The target was an HMA domain-containing protein from Candidatus Woesebacteria.

Target sequence: MAIFSKNLETKKTTFQIQGMHCVSCAMCIDGCLEDTPGVIKAETIFSKSLTIVSYNPKQLTTEKVKEIIEKVGYHVTSTLDSSS

Starting nanobody, numbered sequentially along the chain: EVQLQASGGGLVQAGGSLRLSCAASRSISDFAVNGWYRQAPGKQRELVASINSRGKTYYPDSVKGRFAISRDNAENTVYLQMNSLKPEDTAVYYCNTHAAGGRQFWGQGTQVTVSS

Co-folded model of the target and the binder:
Amino acid sequence: MAIFSKNLETKKTTFQIQGMHCVSCAMCIDGCLEDTPGVIKAETIFSKSLTIVSYNPKQLTTEKVKEIIEKVGYHVTSTLDSSS
Amino acid sequence: EVQLQASGGGLVQAGGSLRLSCAASRSISDFAVNGWYRQAPGKQRELVASINSRGKTYYPDSVKGRFAISRDNAENTVYLQMNSLKPEDTAVYYCNTHAAGGRQFWGQGTQVTVSS
């Protein structure tokens, strides 16, 4: 079943992040998220203070992903789900 | 705690190359981001290269295409390869690292001087 069905079960959520003023801090968010089991890709857009995360919703909830971002040291002000 | 030691600085002619090394006292795989900064006299410290645990890199436009950051996890060392050096690259270069949770650690600087 395996490889072909895995890509059909991804969830993409955009997180608005308060006070992102450091490129290295944006890179920390991406690294910490991508090291988390169940996260497929993380992309933090420093200029817009947004983090876009693709993850397996069977392994991670949106709330858990938010918690990981906040452990880096930032506050998430809003979320927008974008299922595909 | 972590100790960071930057080395490899020196005097080089414009157009030349240098490679800086940043040796860590513990495994660099424990850090979320490793970076290089520089500070010229009378100027603010600026980021010149970063690399995260997944190998993603960032460079400001002033050095993009000329500088390359890399990691060697087996040697616990982060490198900055600097090519096509210009006199305006003259500065003290510092390495730093971000731990998960936002703590930063800084090395002592190494002087890079680029003559025309």

All structures and effects on binding were computed, not measured.

## Mutant 1

V33→K + H98→Y lowered predicted affinity. The mutations put a positive charge in the binder's CDR1 and a larger ring in CDR3. Neither the start nor the mutant could be placed reliably on the target, so contacts offered no explanation.

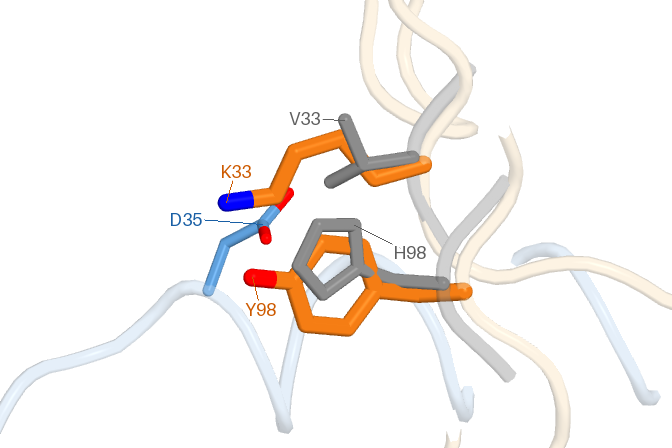
V33→K + H98→Y near target D35, with the old binder laid onto the new pose (old side chains gray, new ones orange, target residues blue). Only one of the repeated predictions is pictured each time, with dashes for its possible hydrogen bonds; the discussion ignores those that don't recur across predictions.

## Mutant 2

I51→V left predicted affinity about level with the start. This CDR2 side chain lost one carbon but stayed branched and hydrophobic, and the binding mode remained uncertain.

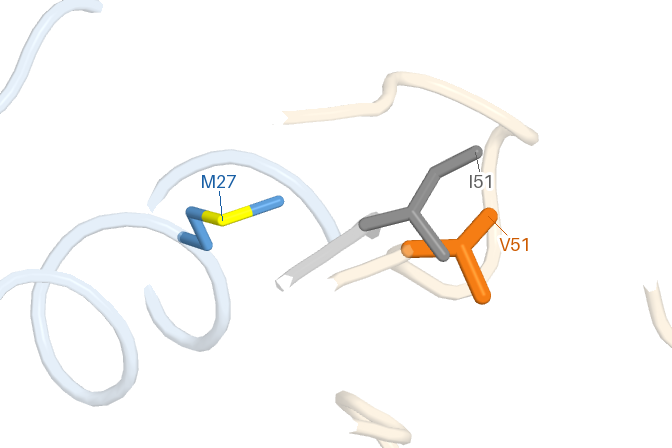
I51→V beside target M27.

## Mutant 3

V33→M was predicted to destabilize the complex. A long, flexible side chain replaced a compact one in CDR1. Without a dependable binding mode, the loss could not be traced to a contact.

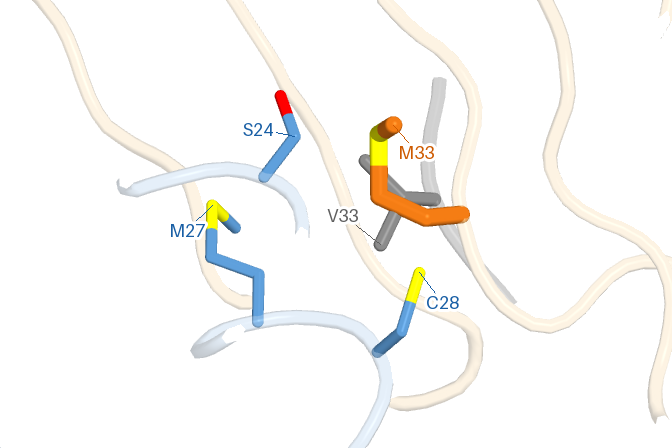
V33→M with target S24, M27 and C28.

## Mutant 4

With Y58→D, predicted affinity fell. CDR2 exchanged an aromatic ring for a short carboxylate, possibly giving up useful nonpolar surface, though neither design had a trustworthy placement. The start remained the running best.

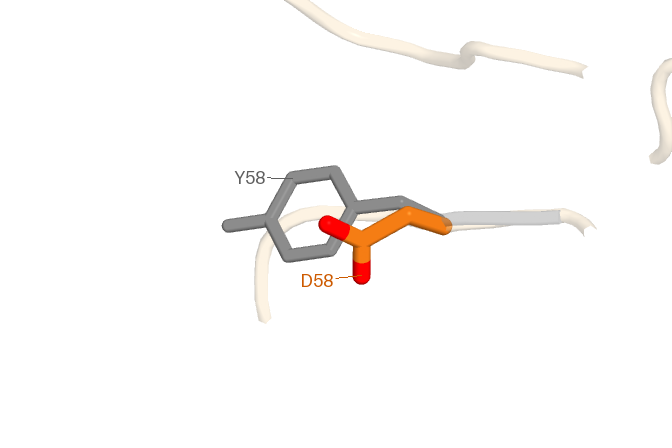
Y58→D, with the old binder laid onto the new pose and no target residue near enough to draw.

## Mutant 5

N52→T + H98→Q + A100→Y + G101→Y raised predicted affinity, and the mutant became the running best. A well-defined interface appeared. In CDR2, T52 rested against target G31, where the lack of a side chain leaves the helix open to close approach. In CDR3, Q98 lay against target C28, while Y100 covered target C32 and D35 and hydrogen-bonded to the latter. Y101 reached from target C32 to I68, K71 and V72.

The tyrosines plausibly supplied surface that alanine and glycine could not, but the gain belonged to the four mutations together.

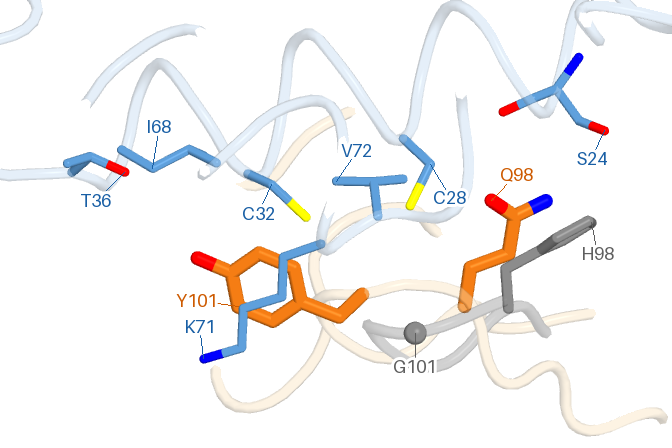
G101→Y and H98→Q among target S24, C28, C32, T36, I68, K71 and V72.

## Mutant 6

I51→Q + R54→H, both in CDR2, reduced predicted affinity. In the running best, I51 only grazed target M27, whereas R54 formed a salt bridge with target D35 and a hydrogen bond to the backbone of target E34. Histidine, shorter and mostly neutral, would struggle to make these bonds, and a polar residue at 51 might disturb the nanobody's own packing. The mutant's placement was too uncertain to check either idea.

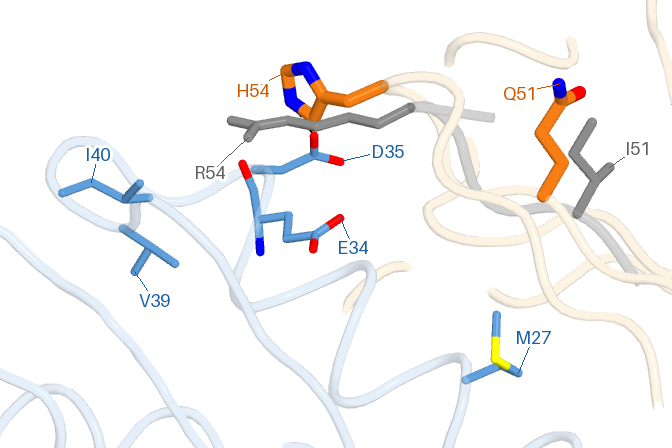
R54→H and I51→Q with target M27, E34, D35, V39 and I40.

## Mutant 7

I51→L + T52→K was predicted to destabilize the complex severely, and the binding mode became unclear. T52 had fitted close to target G31, so a long, charged lysine may have lacked room. Leucine kept position 51 hydrophobic, but its share of the loss could not be separated.

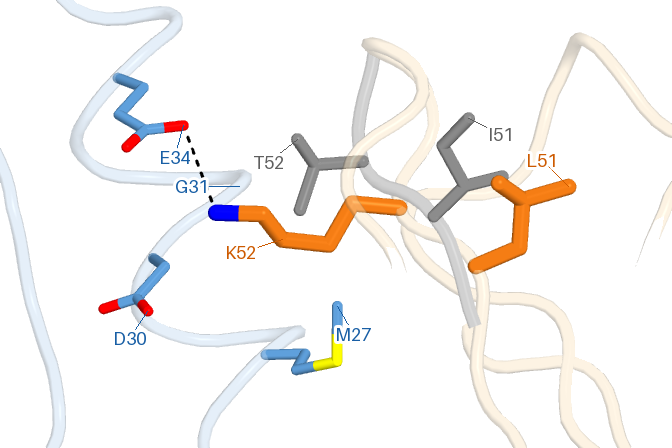
T52→K and I51→L near target M27, D30, G31 and E34.

## Mutant 8

I51→V, now made on mutant 5, left predicted affinity essentially unchanged and was not kept. Both side chains merely brushed target M27, suggesting that isoleucine's extra carbon added little to the interface.

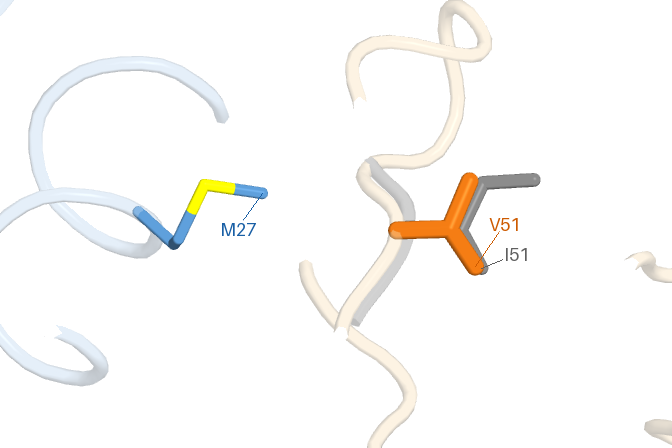
I51→V next to target M27.

## Mutant 9

Predicted affinity rose with A99→D, which was carried forward. This CDR3 position stayed marginal, trading a faint contact with target C28 for one with target C32. Elsewhere, binder A32 settled against target C32 and binder T52 gained a hydrogen bond to target E34, while Y101 lost contact with target V72. The benefit therefore seemed indirect, perhaps a change in how the loops sat on the helix.

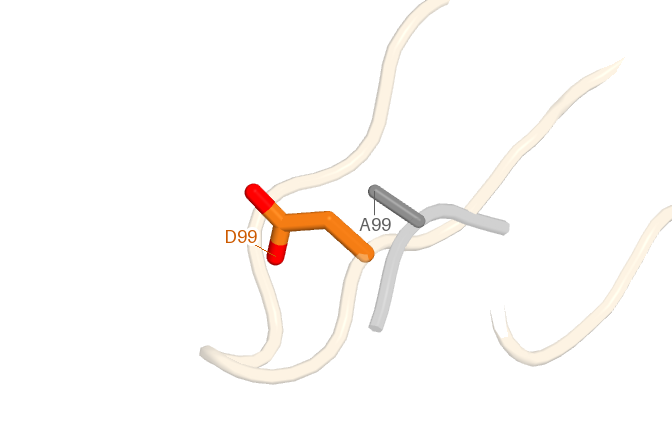
A99→D, with no target residue close enough to draw.

## Mutant 10

A32→G + V33→M + S53→M + Y101→D sharply lowered predicted affinity and left no reliable placement. In CDR1, A32 had touched target G31 and C32, and V33 had touched target M27. Binder S53 had hydrogen-bonded to target D35, and Y101 had lain against target K71.

The mutations removed a methyl group, a hydrogen-bond donor and a ring from these contacts, and any of those losses could have mattered. V33→M had also been unfavorable alone in the starting design.

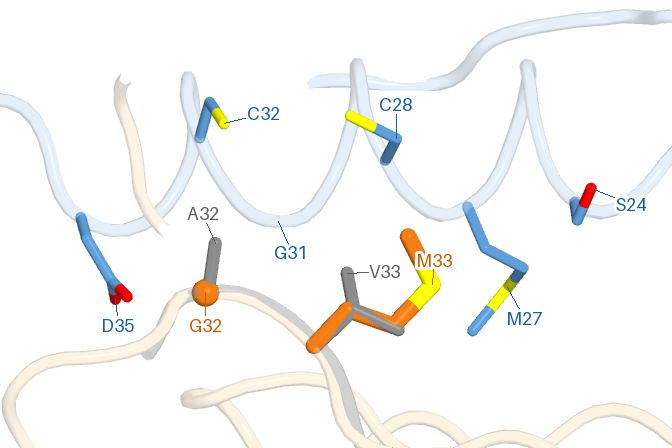
V33→M and A32→G, laid onto the earlier design's pose, with target S24, M27, C28, G31, C32 and D35.

## Mutant 11

Y100→F caused a large fall in predicted affinity. Y100 had rested on target C32 and D35 and hydrogen-bonded to D35. Phenylalanine lacks only the hydroxyl, yet the binding mode was no longer well defined. This suggested that the bond to the acidic residue helped anchor CDR3, and that the ring alone was insufficient.

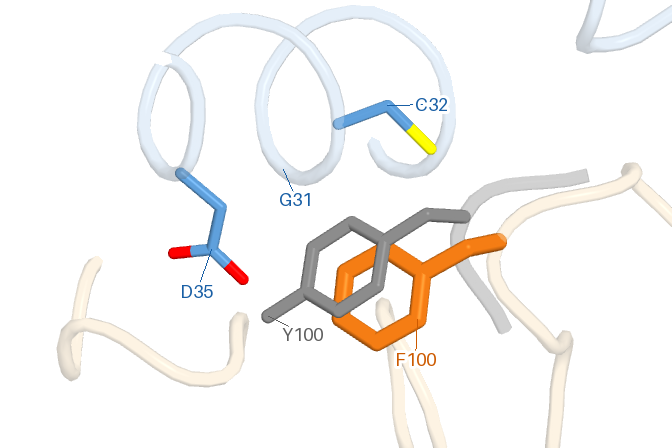
Y100→F with target G31, C32 and D35.

## Mutant 12

S53→R + Y58→F was predicted to stabilize the complex and became the running best. R53 leaned against target D35 in place of serine's hydrogen bond, with no salt bridge evident. F58 kept tyrosine's contacts with target V23 and M27, a hydrophobic patch suited to a plain ring. Nearby, binder K56 lost its salt bridge to target E34 but came to lie along target D30 and E34. Neither mutation could be credited separately.

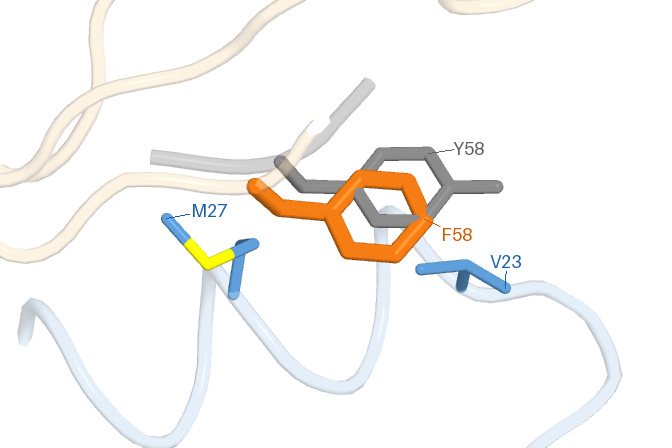
Y58→F against target V23 and M27.

## Mutant 13

With V33→I + S50→P + R54→L + Y100→V, predicted affinity fell steeply and the placement became unreliable. Binder V33 and S50 had both touched target M27; isoleucine added bulk there, and proline may have strained the backbone. Leucine's side chain could not replace the hydrogen bond from R54 to the backbone of target E34. Valine removed both the ring and the hydroxyl of Y100, a likely contributor given mutant 11.

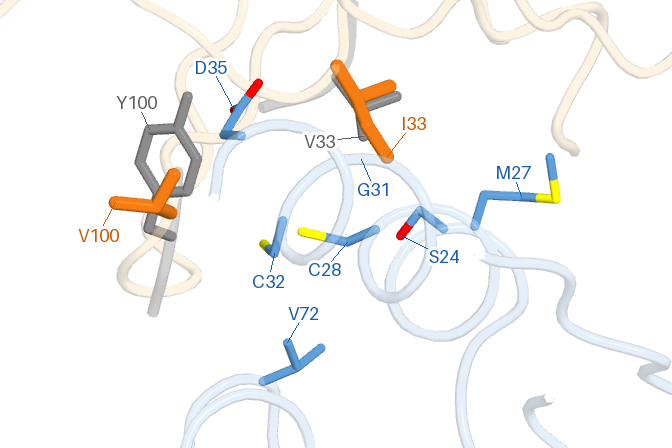
Y100→V and V33→I with target S24, M27, C28, G31, C32, D35 and V72.

## Mutant 14

A32→I was predicted to destabilize the complex greatly. Alanine had nestled against target G31 and C32, whereas isoleucine met target C28 and C32. Binder V33 gained contact with target C28, but T52 no longer rested on target E34. The branched side chain probably needed more room than this spot offered, shifting the loops along the helix.

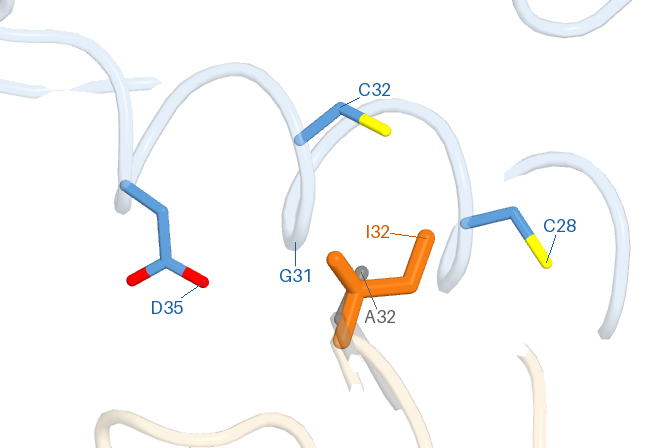
Binder A32→I facing target C28, G31, C32 and D35.

## Mutant 15

I51→L + R53→Y + K56→R + Y101→Q cut predicted affinity heavily, leaving the binding mode uncertain. K56 had lain along target D30 and E34, with a salt bridge to D30 and a hydrogen bond to the backbone of target A42. Arginine kept the charge, but its broad, flat tip may have fitted less well. The residues facing target M27, D35 and K71 changed too, so no single cause could be assigned.

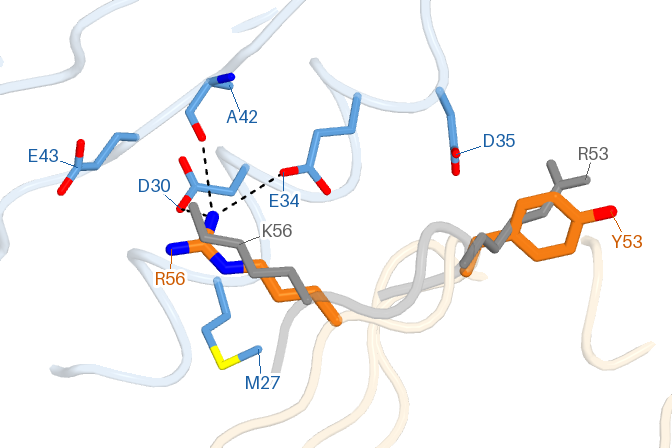
K56→R and R53→Y near target M27, D30, E34, D35, A42 and E43.

## Mutant 16

S50→Y + T52→R + R53→G + F58→L, all in CDR2, put predicted affinity far below the running best. No dependable placement remained. Large residues replaced S50 beside target M27 and T52 beside target G31, possibly crowding the helix and breaking the threonine's hydrogen bond to target E34. Glycine left no side chain for target D35, and leucine removed the ring from target V23 and M27.

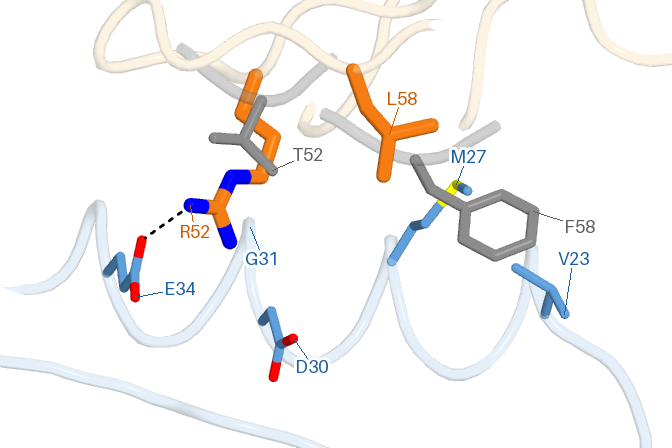
T52→R and F58→L with target V23, M27, D30, G31 and E34.

## Mutant 17

S50→Y alone was predicted to be strongly destabilizing. Tyrosine kept serine's contact with target M27 and also reached target S24. Binder K56 gained contact with target M27, but binder V33 lost it. The ring apparently disrupted the fit around this methionine, which may also have contributed in mutant 16.

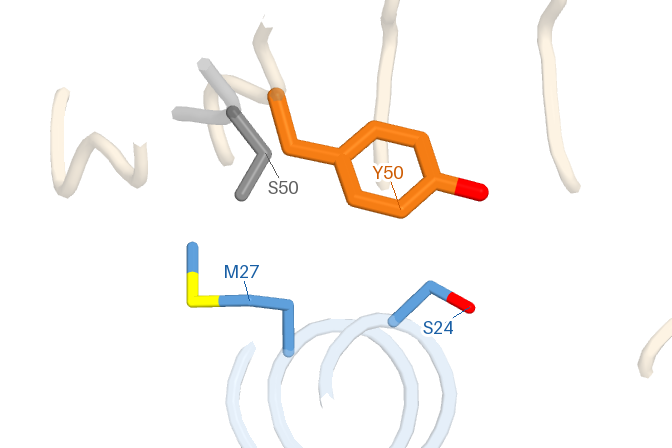
S50→Y beside target S24 and M27.

## Mutant 18

R53→N raised predicted affinity greatly and was kept. Arginine had only leaned on target D35, while asparagine both touched it and hydrogen-bonded to it. Binder R54 gained hydrogen bonds to the backbone of target V39 and I40, and binder V33 gained contact with target C28. A short, neutral donor seemed to let CDR2 seat better than a long cation did, even opposite an acidic residue.

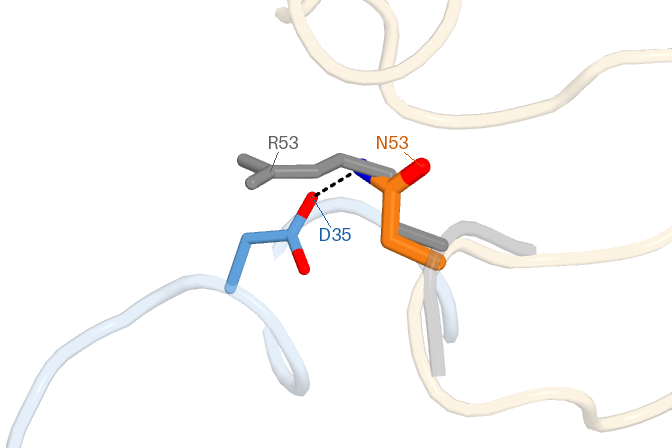
R53→N facing target D35.

## Final design and lessons

Mutant 18 was the overall best, with predicted affinity far above the start and a confidently modelled interface. It carried N52→T + S53→N + Y58→F + H98→Q + A99→D + A100→Y + G101→Y.

Final sequence: EVQLQASGGGLVQAGGSLRLSCAASRSISDFAVNGWYRQAPGKQRELVASITNRGKTFYPDSVKGRFAISRDNAENTVYLQMNSLKPEDTAVYYCNTQDYYGRQFWGQGTQVTVSS

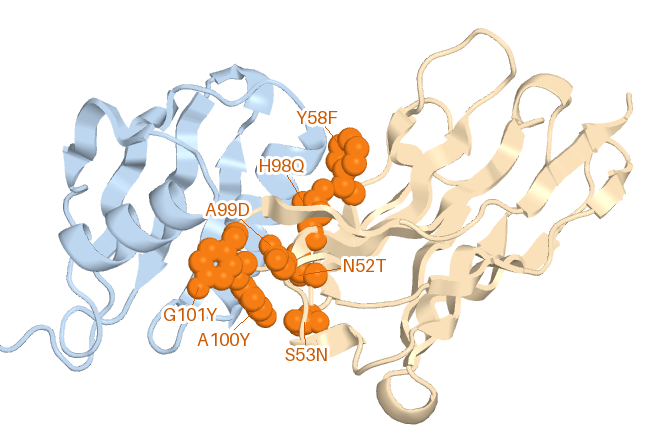
The final complex, with the target pale blue, the binder pale orange and side chains that differ from the start as orange spheres.

The predictions favored a binder that followed the target's helix from V23 to D35. At the more hydrophobic end, binder F58 covered target V23 and M27, with framework L47 against target S24. Along the middle, compact side chains were favored at binder A32, V33, S50 and T52, while Q98 met target C28. Y101 extended the interface to target K71, and D99 appeared to help indirectly.

At the acidic end, the predictions favored well-placed hydrogen-bond donors: binder N53 and Y100 for target D35, and T52 for target E34. Long basic residues completed this region, with binder K56 pairing with target D30 and E34, and R54 bonding to the target backbone.

The clearest changes to avoid were added bulk at binder positions 32 and 50 and loss of the Y100 hydroxyl. Methionine at 33 and aspartate at 58 were also disfavored in the starting design. Long charged residues at 52 and replacements of R54, K56 or Y101 accompanied lower predicted affinity, though they were tried only alongside other mutations.